Biochemist: The site on this Desulfovibrionaceae toxin mixes leucines and aromatic rings with lysines and aspartates, across helices and strands. How does a nanobody cover the greasy parts without stranding the charges?

Target: MAKVRITAAAKAHLLDIWAYTEAAWGASQADVYLKDIGAAFDRLAHTPHLGKARPEIHNDYRSLPVKIHVIFYTVTNSATNSVTFVNIIGVLHAKMDVAGRI

Starting nanobody: QVQLVESGGGSVQAGGSLRLSCAASGSTDSIFMMAWFRQAPGKGREGVAVIVGRTFYADAVKGRFTISQDNAKNTLYLQMNSLKPEDTAMYYCAAATRVTSVRRLLRPETYQYWGQGTQVTVSS

The predicted pose of the binder on its target:
């Protein structure tokens, strides 16, 4: 089971998503939506290569859709430590142009 | 497993300053956010400040307290200035490993890991 690491940029994306969904749908729905994203992180911890490879963005990038957002991440392996990391690089709206944003 | 150890508490006169530190060890890569809480005698544990990509503060401490962290040292700080007698409490460092909403940042139920606390006493 891989360890999930979340960059500061990705944390800021998540706070913005919460603010947007709270304004649009109310606090209860925003909580559910953020839980869905958290559950997707858990899925990536169990299956790091679940997402689609995105070499057109960056050689190491992968993506996994969650509702109207897309998780962008990398997978790194420490052969010395036998530890796999899922590095969450960003969580962006599905209609957003990702070039230069991650 | 995350372990948290607070330090820097003590006694100070009103108007004084203290800087609290919290050393994190163990599986620190799993930490999503860190926070300071406090508990005065006979009261519930209340949120003071949170750091998660940005900072959030309880109204009672805005402008007086500053939360910060040094990721290289896995250390969380709370700079407390202009201390008042009502700031007297046991101060706890806390860490959460799950994504959560903004409204839950200052709620103790959100946090899975806790230090043992450091006492801050502010005299009149």
């Amino acid at each position: 089971m891989a360890k999930v690491r979340i960059t500061a940029a990705a944390k800021a994306h998540l706070l913005d998503i919460w603010a947007y969904t709270e304004a649009a749908w109310g606090a209860s729905q925003a909580d559910v939506y953020l839980k869905d994203i958290g559950a997707a992180f858990d899925r990536l911890a169990h299956t790091p290569h679940l997402g689609k490879a995105r070499p057109e963005i960056h050689n190491d990038y992968r993506s996994l859709p969650v509702k109207i957002h897309v998780i962008f991440y990398t997978v790194t392996n420490s052969a010395t430590n036998s530890v796999t990391f899922v590095n969450i690089i960003g969580v962006l709206h599905a209609k957003m142009d990702v070039a230069g944003r991650i | 497993q995350v372990q948290l150890v607070e330090s820097g508490g003590g006694s100070v006169q009103a108007g004084g300053s203290l800087r609290l530190s919290c050393a994190a060890s163990g599986s620190t890569d799993s930490i999503f956010m860190m926070a300071w809480f406090r508990q005065a005698p006979g009261k519930g544990r209340e949120g003071v400040a949170v750091i998660v990509g940005r900072t959030f503060y309880a109204d009672a401490v805005k402008g007086r307290f500053t939360i910060s962290q040094d990721n290289a040292k896995n250390t969380l700080y709370l700079q407390m200035n202009s201390l008042k007698p009502e700031d007297t409490a046991m101060y706890y460092c806390a860490a959460a490993t799950r994504v959560t909403s903004v409204r839950r940042l200052l709620r103790p139920e959100t946090y899975q890991y806790w230090g043992q606390g450091t006492q801050v006493t502010v005299s009149s």

Structural biologist: At the outset, its CDR1 reaches the target's strands and K11, CDR2 lies against target L15, and CDR3 meets target W18, D31 and F41. All structures and binding effects here are computed predictions, not experimental measurements. Numbering runs sequentially along each chain, without an antibody scheme. Mutations are always in the binder, and the parent is the best design so far.

Biochemist: What comes of F56I/T100V/R104Y, spanning CDR2 and CDR3?

Structural biologist: Predicted binding is essentially unchanged, so the parent stays. I56 only grazes target L15, where F56 packed, and V100 loses a faint touch on target L34. Y104 gives up the arginine's salt bridge to target D31, which suggests that bridge is dispensable.

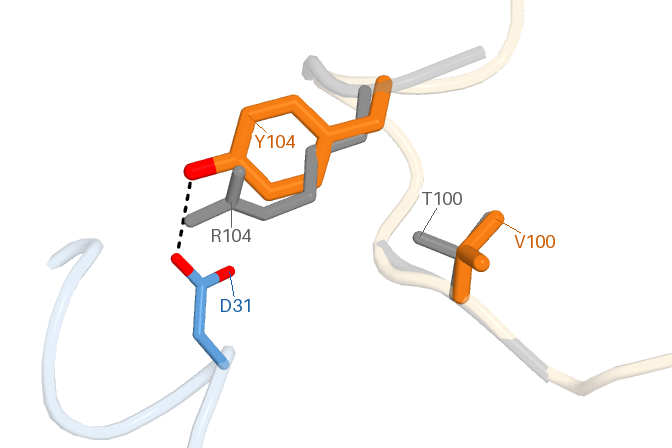
R104Y and T100V near target D31, with old side chains gray, new ones orange and target residues blue. Dashes in these pictures mark polar contacts in a single prediction; the discussion ignores those that don't recur across predictions.

Biochemist: And G53A/R103S, in the same loops?

Structural biologist: It far outperforms the parent in silico and replaces it. G53 skimmed the target helix, whereas alanine's methyl packs on K11 and A12, plausibly filling a small gap. Position 103 trades its salt bridge to target D31, and packing on W18 and A27, for a serine hydrogen bond to D31. Binder D29 also gains a salt bridge to target R5. Either mutation could be responsible.

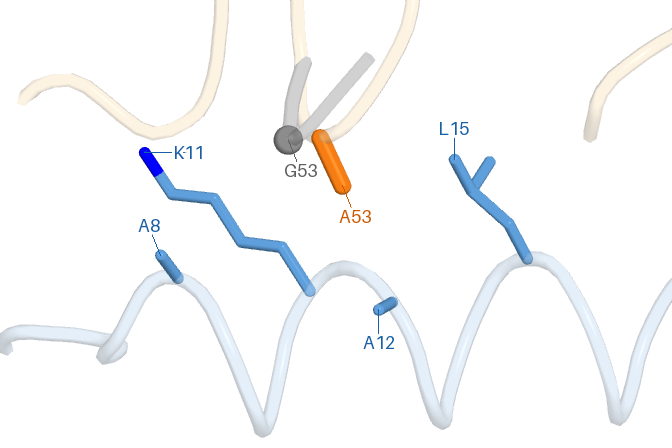
G53A beside target A8, K11, A12 and L15.

Biochemist: What about A53Y with R98V in CDR3?

Structural biologist: That ranks lower and is dropped. Tyrosine adds contact with target A8 and L15, but V98 loses the salt bridge to target D42. The pose shifts, pulling binder D29 off target R5 and binder F32 off target I6. The bulky ring, the missing charge or both may be at fault.

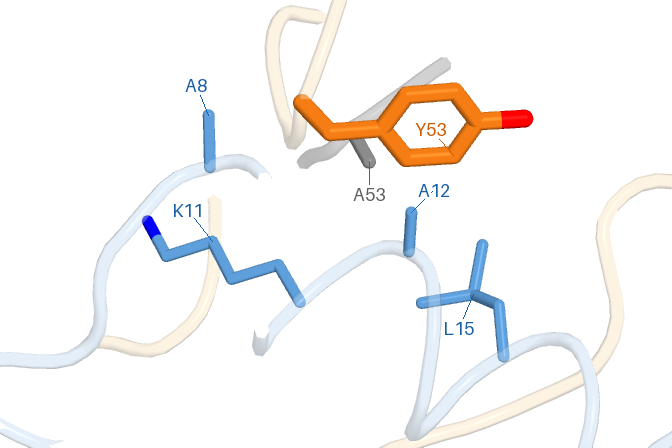
A53Y with target A8, K11, A12 and L15.

Biochemist: How does I31Y/F32D fare in CDR1?

Structural biologist: Predicted binding is sharply reduced, and no reliable pose emerges. In the parent, I31 just brushes target K11, while F32 packs on target I6, K11 and L14 and makes a backbone hydrogen bond to K11. A carboxylate would probably be costly to bury on that greasy patch.

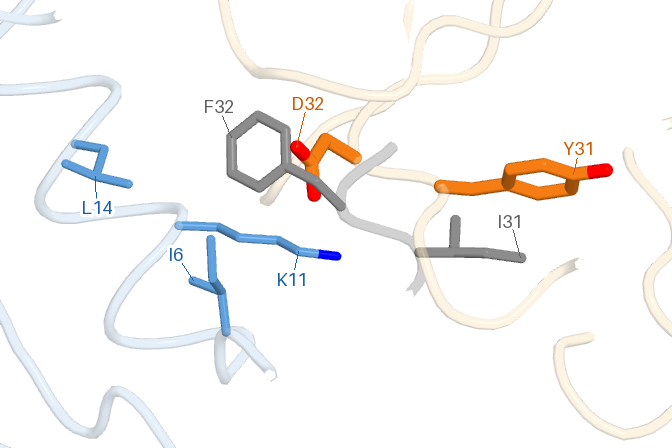
F32D and I31Y near target I6, K11 and L14.

Biochemist: Suppose the round is S27N/F32Y/F56K, across CDR1 and CDR2?

Structural biologist: It is a much poorer predicted binder, also without a trustworthy pose. It alters S27's hydrogen bond to target K3, adds a hydroxyl to the F32 ring and puts a charge where F56 covered target L15. Polarity at hydrophobic contacts is a plausible cause, though no mutation is isolated.

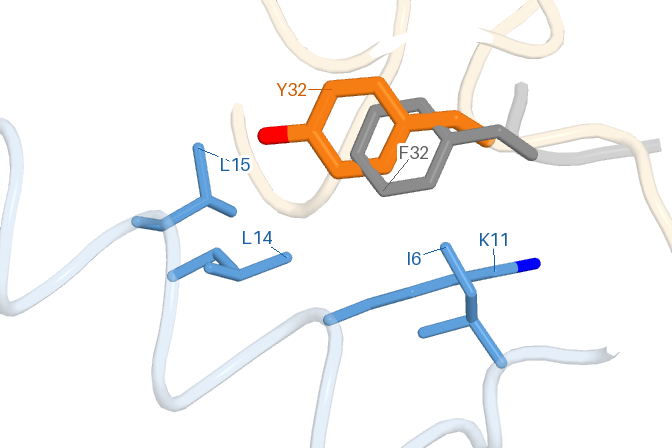
F32Y among target I6, K11, L14 and L15.

Biochemist: Next, R54K in CDR2 with S101E in CDR3?

Structural biologist: The pair underperforms badly in silico and cannot be placed with confidence. The parent's R54 packs on target L15 and forms a salt bridge with D16, while S101 touches target W18 and hydrogen-bonds to D31. Lysine keeps its charge, but glutamate would face an aspartate, so I suspect repulsion.

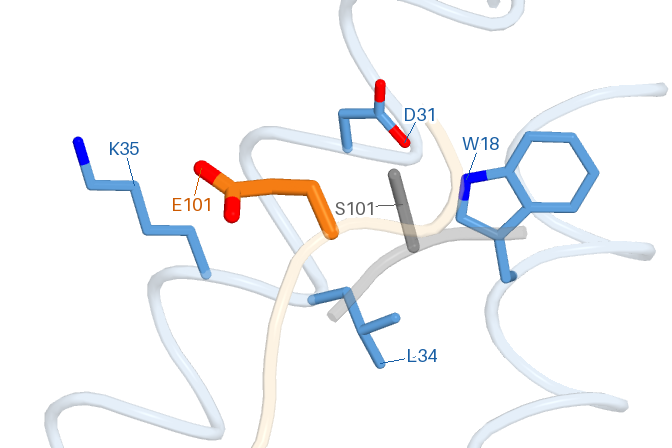
S101E near target W18, D31, L34 and K35.

Biochemist: What does V52I/V102L do in those loops?

Structural biologist: It is predicted to strengthen binding and becomes the parent. I52 keeps valine's contacts with target K11 and L15. V102 packed only on target W18, but leucine also reaches L15 and L34, and the backbones of binder L102 and S103 now hydrogen-bond to target D31. The longer side chain seems to seat the loop better, although I52 may contribute.

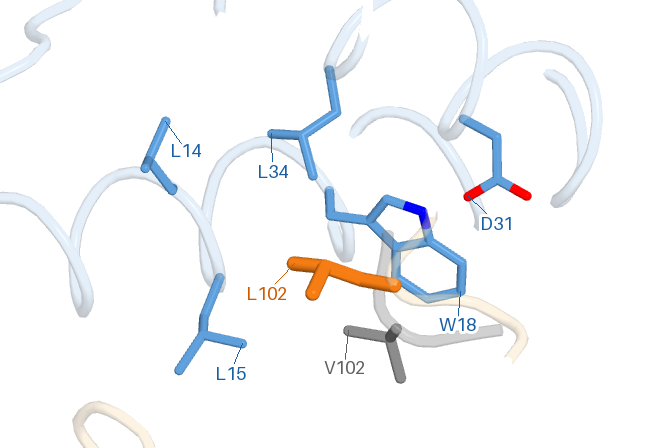
V102L with target L14, L15, W18, D31 and L34.

Biochemist: And F56V together with V99Y in CDR3?

Structural biologist: That ranks far lower. V56 lets go of target L15. V99 packed on target L34 and F41, but tyrosine keeps only L34, and the loop's backbone hydrogen bonds to target D31 disappear. Its hydroxyl or shape may fit this apolar surface poorly.

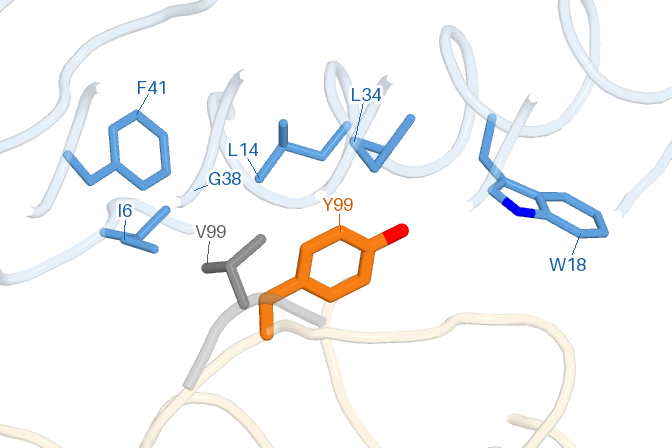
V99Y amid target I6, L14, W18, L34, G38 and F41.

Biochemist: What if the pairing is F32H/V99Y?

Structural biologist: Predicted binding is again greatly reduced, this time with no dependable pose. Histidine is smaller and more polar than F32, so it may cover target I6 and L14 less well. The tyrosine at 99 prevents blaming histidine alone.

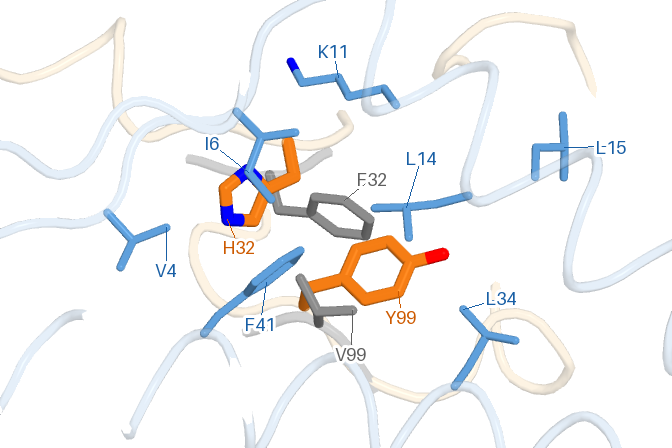
V99Y and F32H near target I6, K11, L14, L34 and F41.

Biochemist: How about I52Y/L102V/R107A, in CDR2 and CDR3?

Structural biologist: It is predicted to weaken binding considerably. Y52 hydrogen-bonds to the backbone of target K11 but leaves L15. V102 retreats to target W18 alone, and the backbone bonds to target D31 go, consistent with leucine's reach mattering. Position 107 has no lasting contact either way.

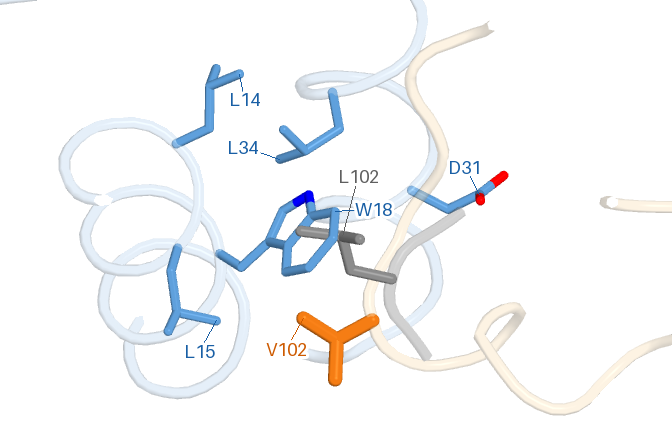
L102V beside target L14, L15, W18, D31 and L34.

Biochemist: Where does F56L/V99T/T100S land?

Structural biologist: It ranks lower than the parent. L56 loses target L15, and T99 merely skims the patch around target L34 where valine packed. S100 comes within touching distance of target D31, while binder S101 loses its hydrogen bond there. Threonine is shaped like valine, so its polarity may be part of the cost.

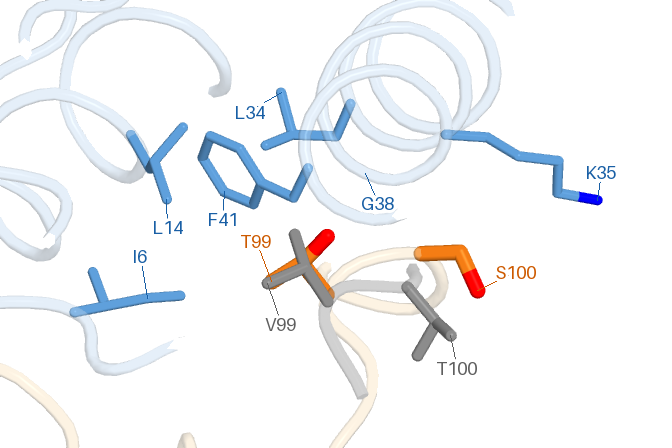
V99T and T100S near target I6, L14, L34, K35, G38 and F41.

Biochemist: And valines in CDR1 and CDR2, F32V/A53V?

Structural biologist: This is a poorer predicted binder. V32 keeps the backbone hydrogen bond to target K11 but loses the ring's packing on I6, K11 and L14. V53 adds target A8 to alanine's contacts, which either fails to compensate or itself crowds the helix.

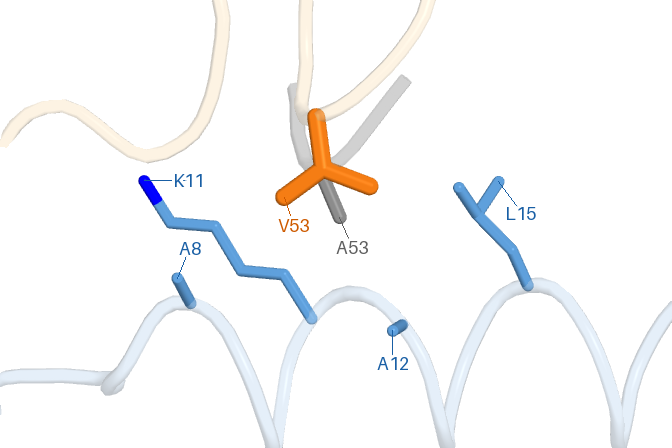
A53V against target A8, K11, A12 and L15.

Biochemist: What happens with S101N/L102F in CDR3?

Structural biologist: It ranks about level, and the parent is retained. N101 loses serine's hydrogen bond to target D31, and the backbone bonds to D31 go too. F102 keeps target L15 and W18 and exchanges L34 for L14. The ring's packing may offset the polar losses.

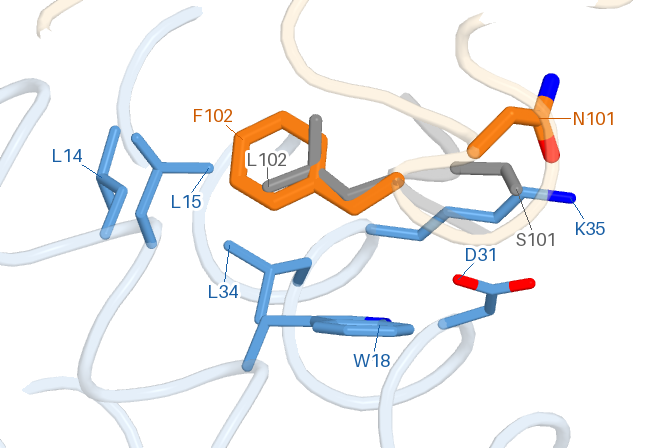
L102F and S101N with target L14, L15, W18, D31 and L34.

Biochemist: Then R54H/L102P?

Structural biologist: It underperforms by a wide margin in silico. H54 still packs on target L15 but lacks the salt bridge to D16. P102 holds only target W18, and proline has no backbone NH to offer target D31. Binder S103 loses both W18 and D31, and new contacts elsewhere apparently cannot make up the difference.

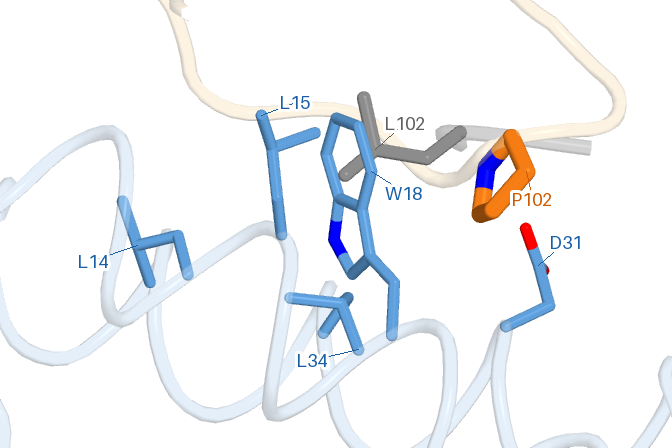
L102P near target L14, L15, W18, D31 and L34.

Biochemist: What of D29E/S30M in CDR1, with T100S?

Structural biologist: Predicted binding is improved, and all are carried forward. D29 packed on target R5, and the longer glutamate adds F85 and a salt bridge to K3. M30 packs on target K3, where serine only grazed V4. S100 lightly touches target D31 and K35. Extra reach toward the strands is the likeliest explanation.

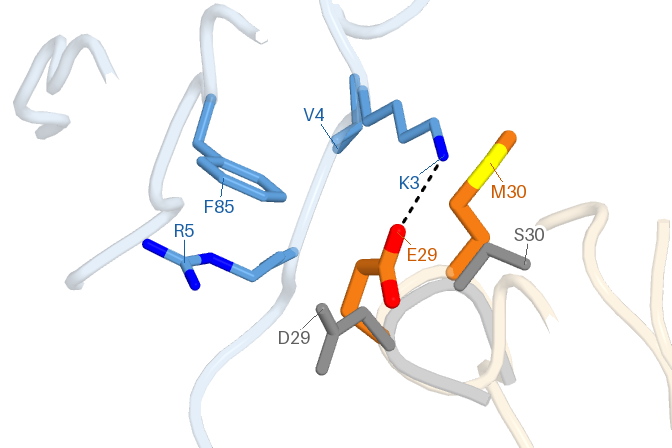
D29E and S30M beside target K3, V4, R5 and F85.

Biochemist: How does S27Y/A53M/R54F compare?

Structural biologist: It ranks far lower and yields no credible pose. The parent's S27 hydrogen bond to target K3 and R54 salt bridge to target D16 are both at stake, and methionine may be too long for alanine's spot against target K11 and A12.

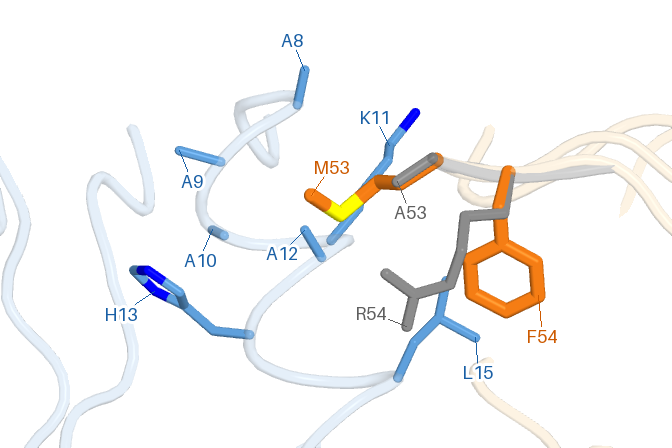
A53M and R54F, overlaid on the parent's pose, near target A8, K11, A12 and L15.

Biochemist: And I31L/V99W, in CDR1 and CDR3?

Structural biologist: It outperforms the parent in silico and takes its place. L31 turns a faint touch on target K11 into a backbone hydrogen bond. W99 keeps valine's packing on target L34, G38 and F41, adds L14, and hydrogen-bonds to the backbone of L34. Binder R98 engages target G38 and D42, though S27 loses target K3 and L102 loses target L15. Tryptophan is larger than tyrosine, so bulk alone cannot explain the Y99 results. An indole may pair broad packing with a well-placed NH, but L31 could share the credit.

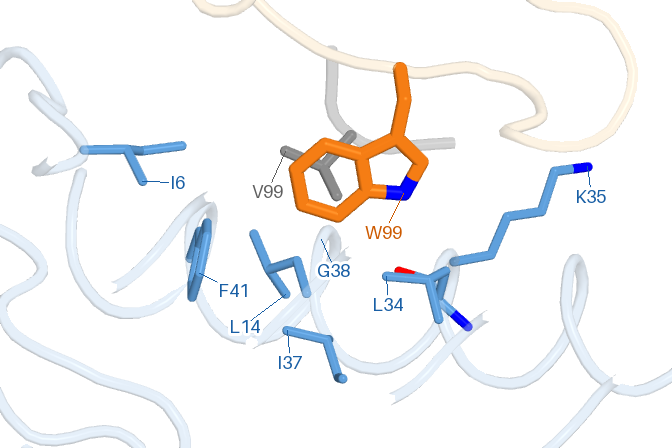
V99W among target I6, L14, L34, K35, I37, G38 and F41.

Biochemist: What does E29Y/A53E/S100P give, across all the loops?

Structural biologist: A much poorer predicted binder. Y29 moves from target R5 to K3, E53 keeps target K11 but loses A12, and P100 loses a slight touch on target K35. Binder L31, R98 and L102 each shed an interaction. A charge at 53 or a stiffened CDR3 could be disturbing the fit.

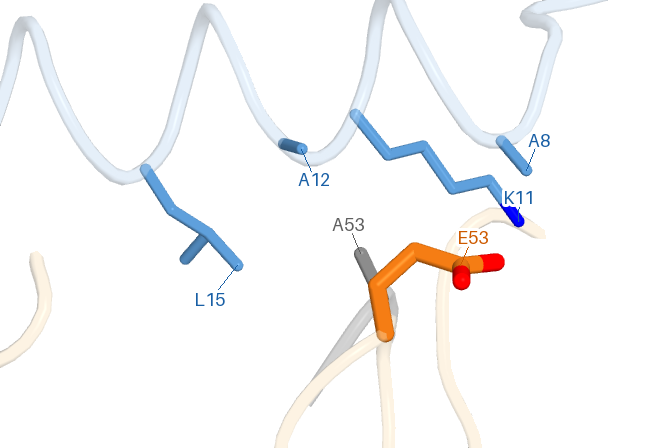
A53E with target A8, K11, A12 and L15.

Biochemist: Which design comes out best overall?

Structural biologist: The one carrying D29E/S30M/I31L/V52I/G53A/V99W/T100S/V102L/R103S. It ranks far higher than the start, with a confidently predicted interface.

Final nanobody: QVQLVESGGGSVQAGGSLRLSCAASGSTEMLFMMAWFRQAPGKGREGVAVIIARTFYADAVKGRFTISQDNAKNTLYLQMNSLKPEDTAMYYCAAATRWSSLSRLLRPETYQYWGQGTQVTVSS

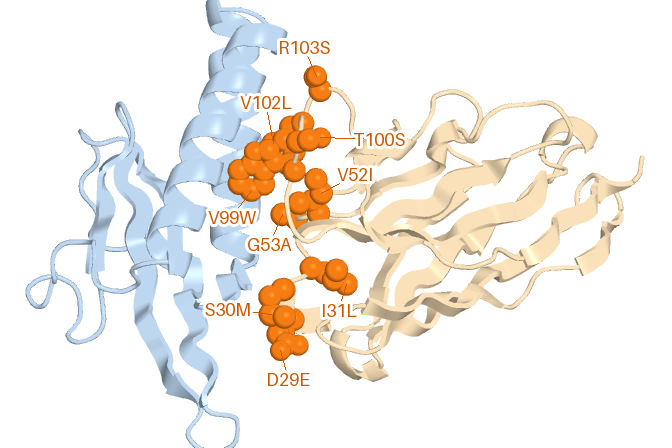
The final complex, with the target pale blue, the binder pale orange and side chains that differ from the start as orange spheres.

Biochemist: So what does this target want from a binder?

Structural biologist: The predictions favor a hydrophobic core: F32 on target I6, K11 and L14, W99 on target L14, L34 and F41, and leucine or perhaps phenylalanine at 102 on target W18. In CDR2, they favor I52 and F56 over target L15 and a small alanine at 53. Around that core, binder R54 and R98 pair with target D16 and D42, serines at 101 and 103 hydrogen-bond to target D31, and E29 and M30 reach the target's strands.

They disfavor smaller or more polar residues at 32, anything bulkier than alanine at 53, tyrosine or threonine at 99, an acid at 101 and proline at 102. Since mutations came in groups, each of these preferences is an inference.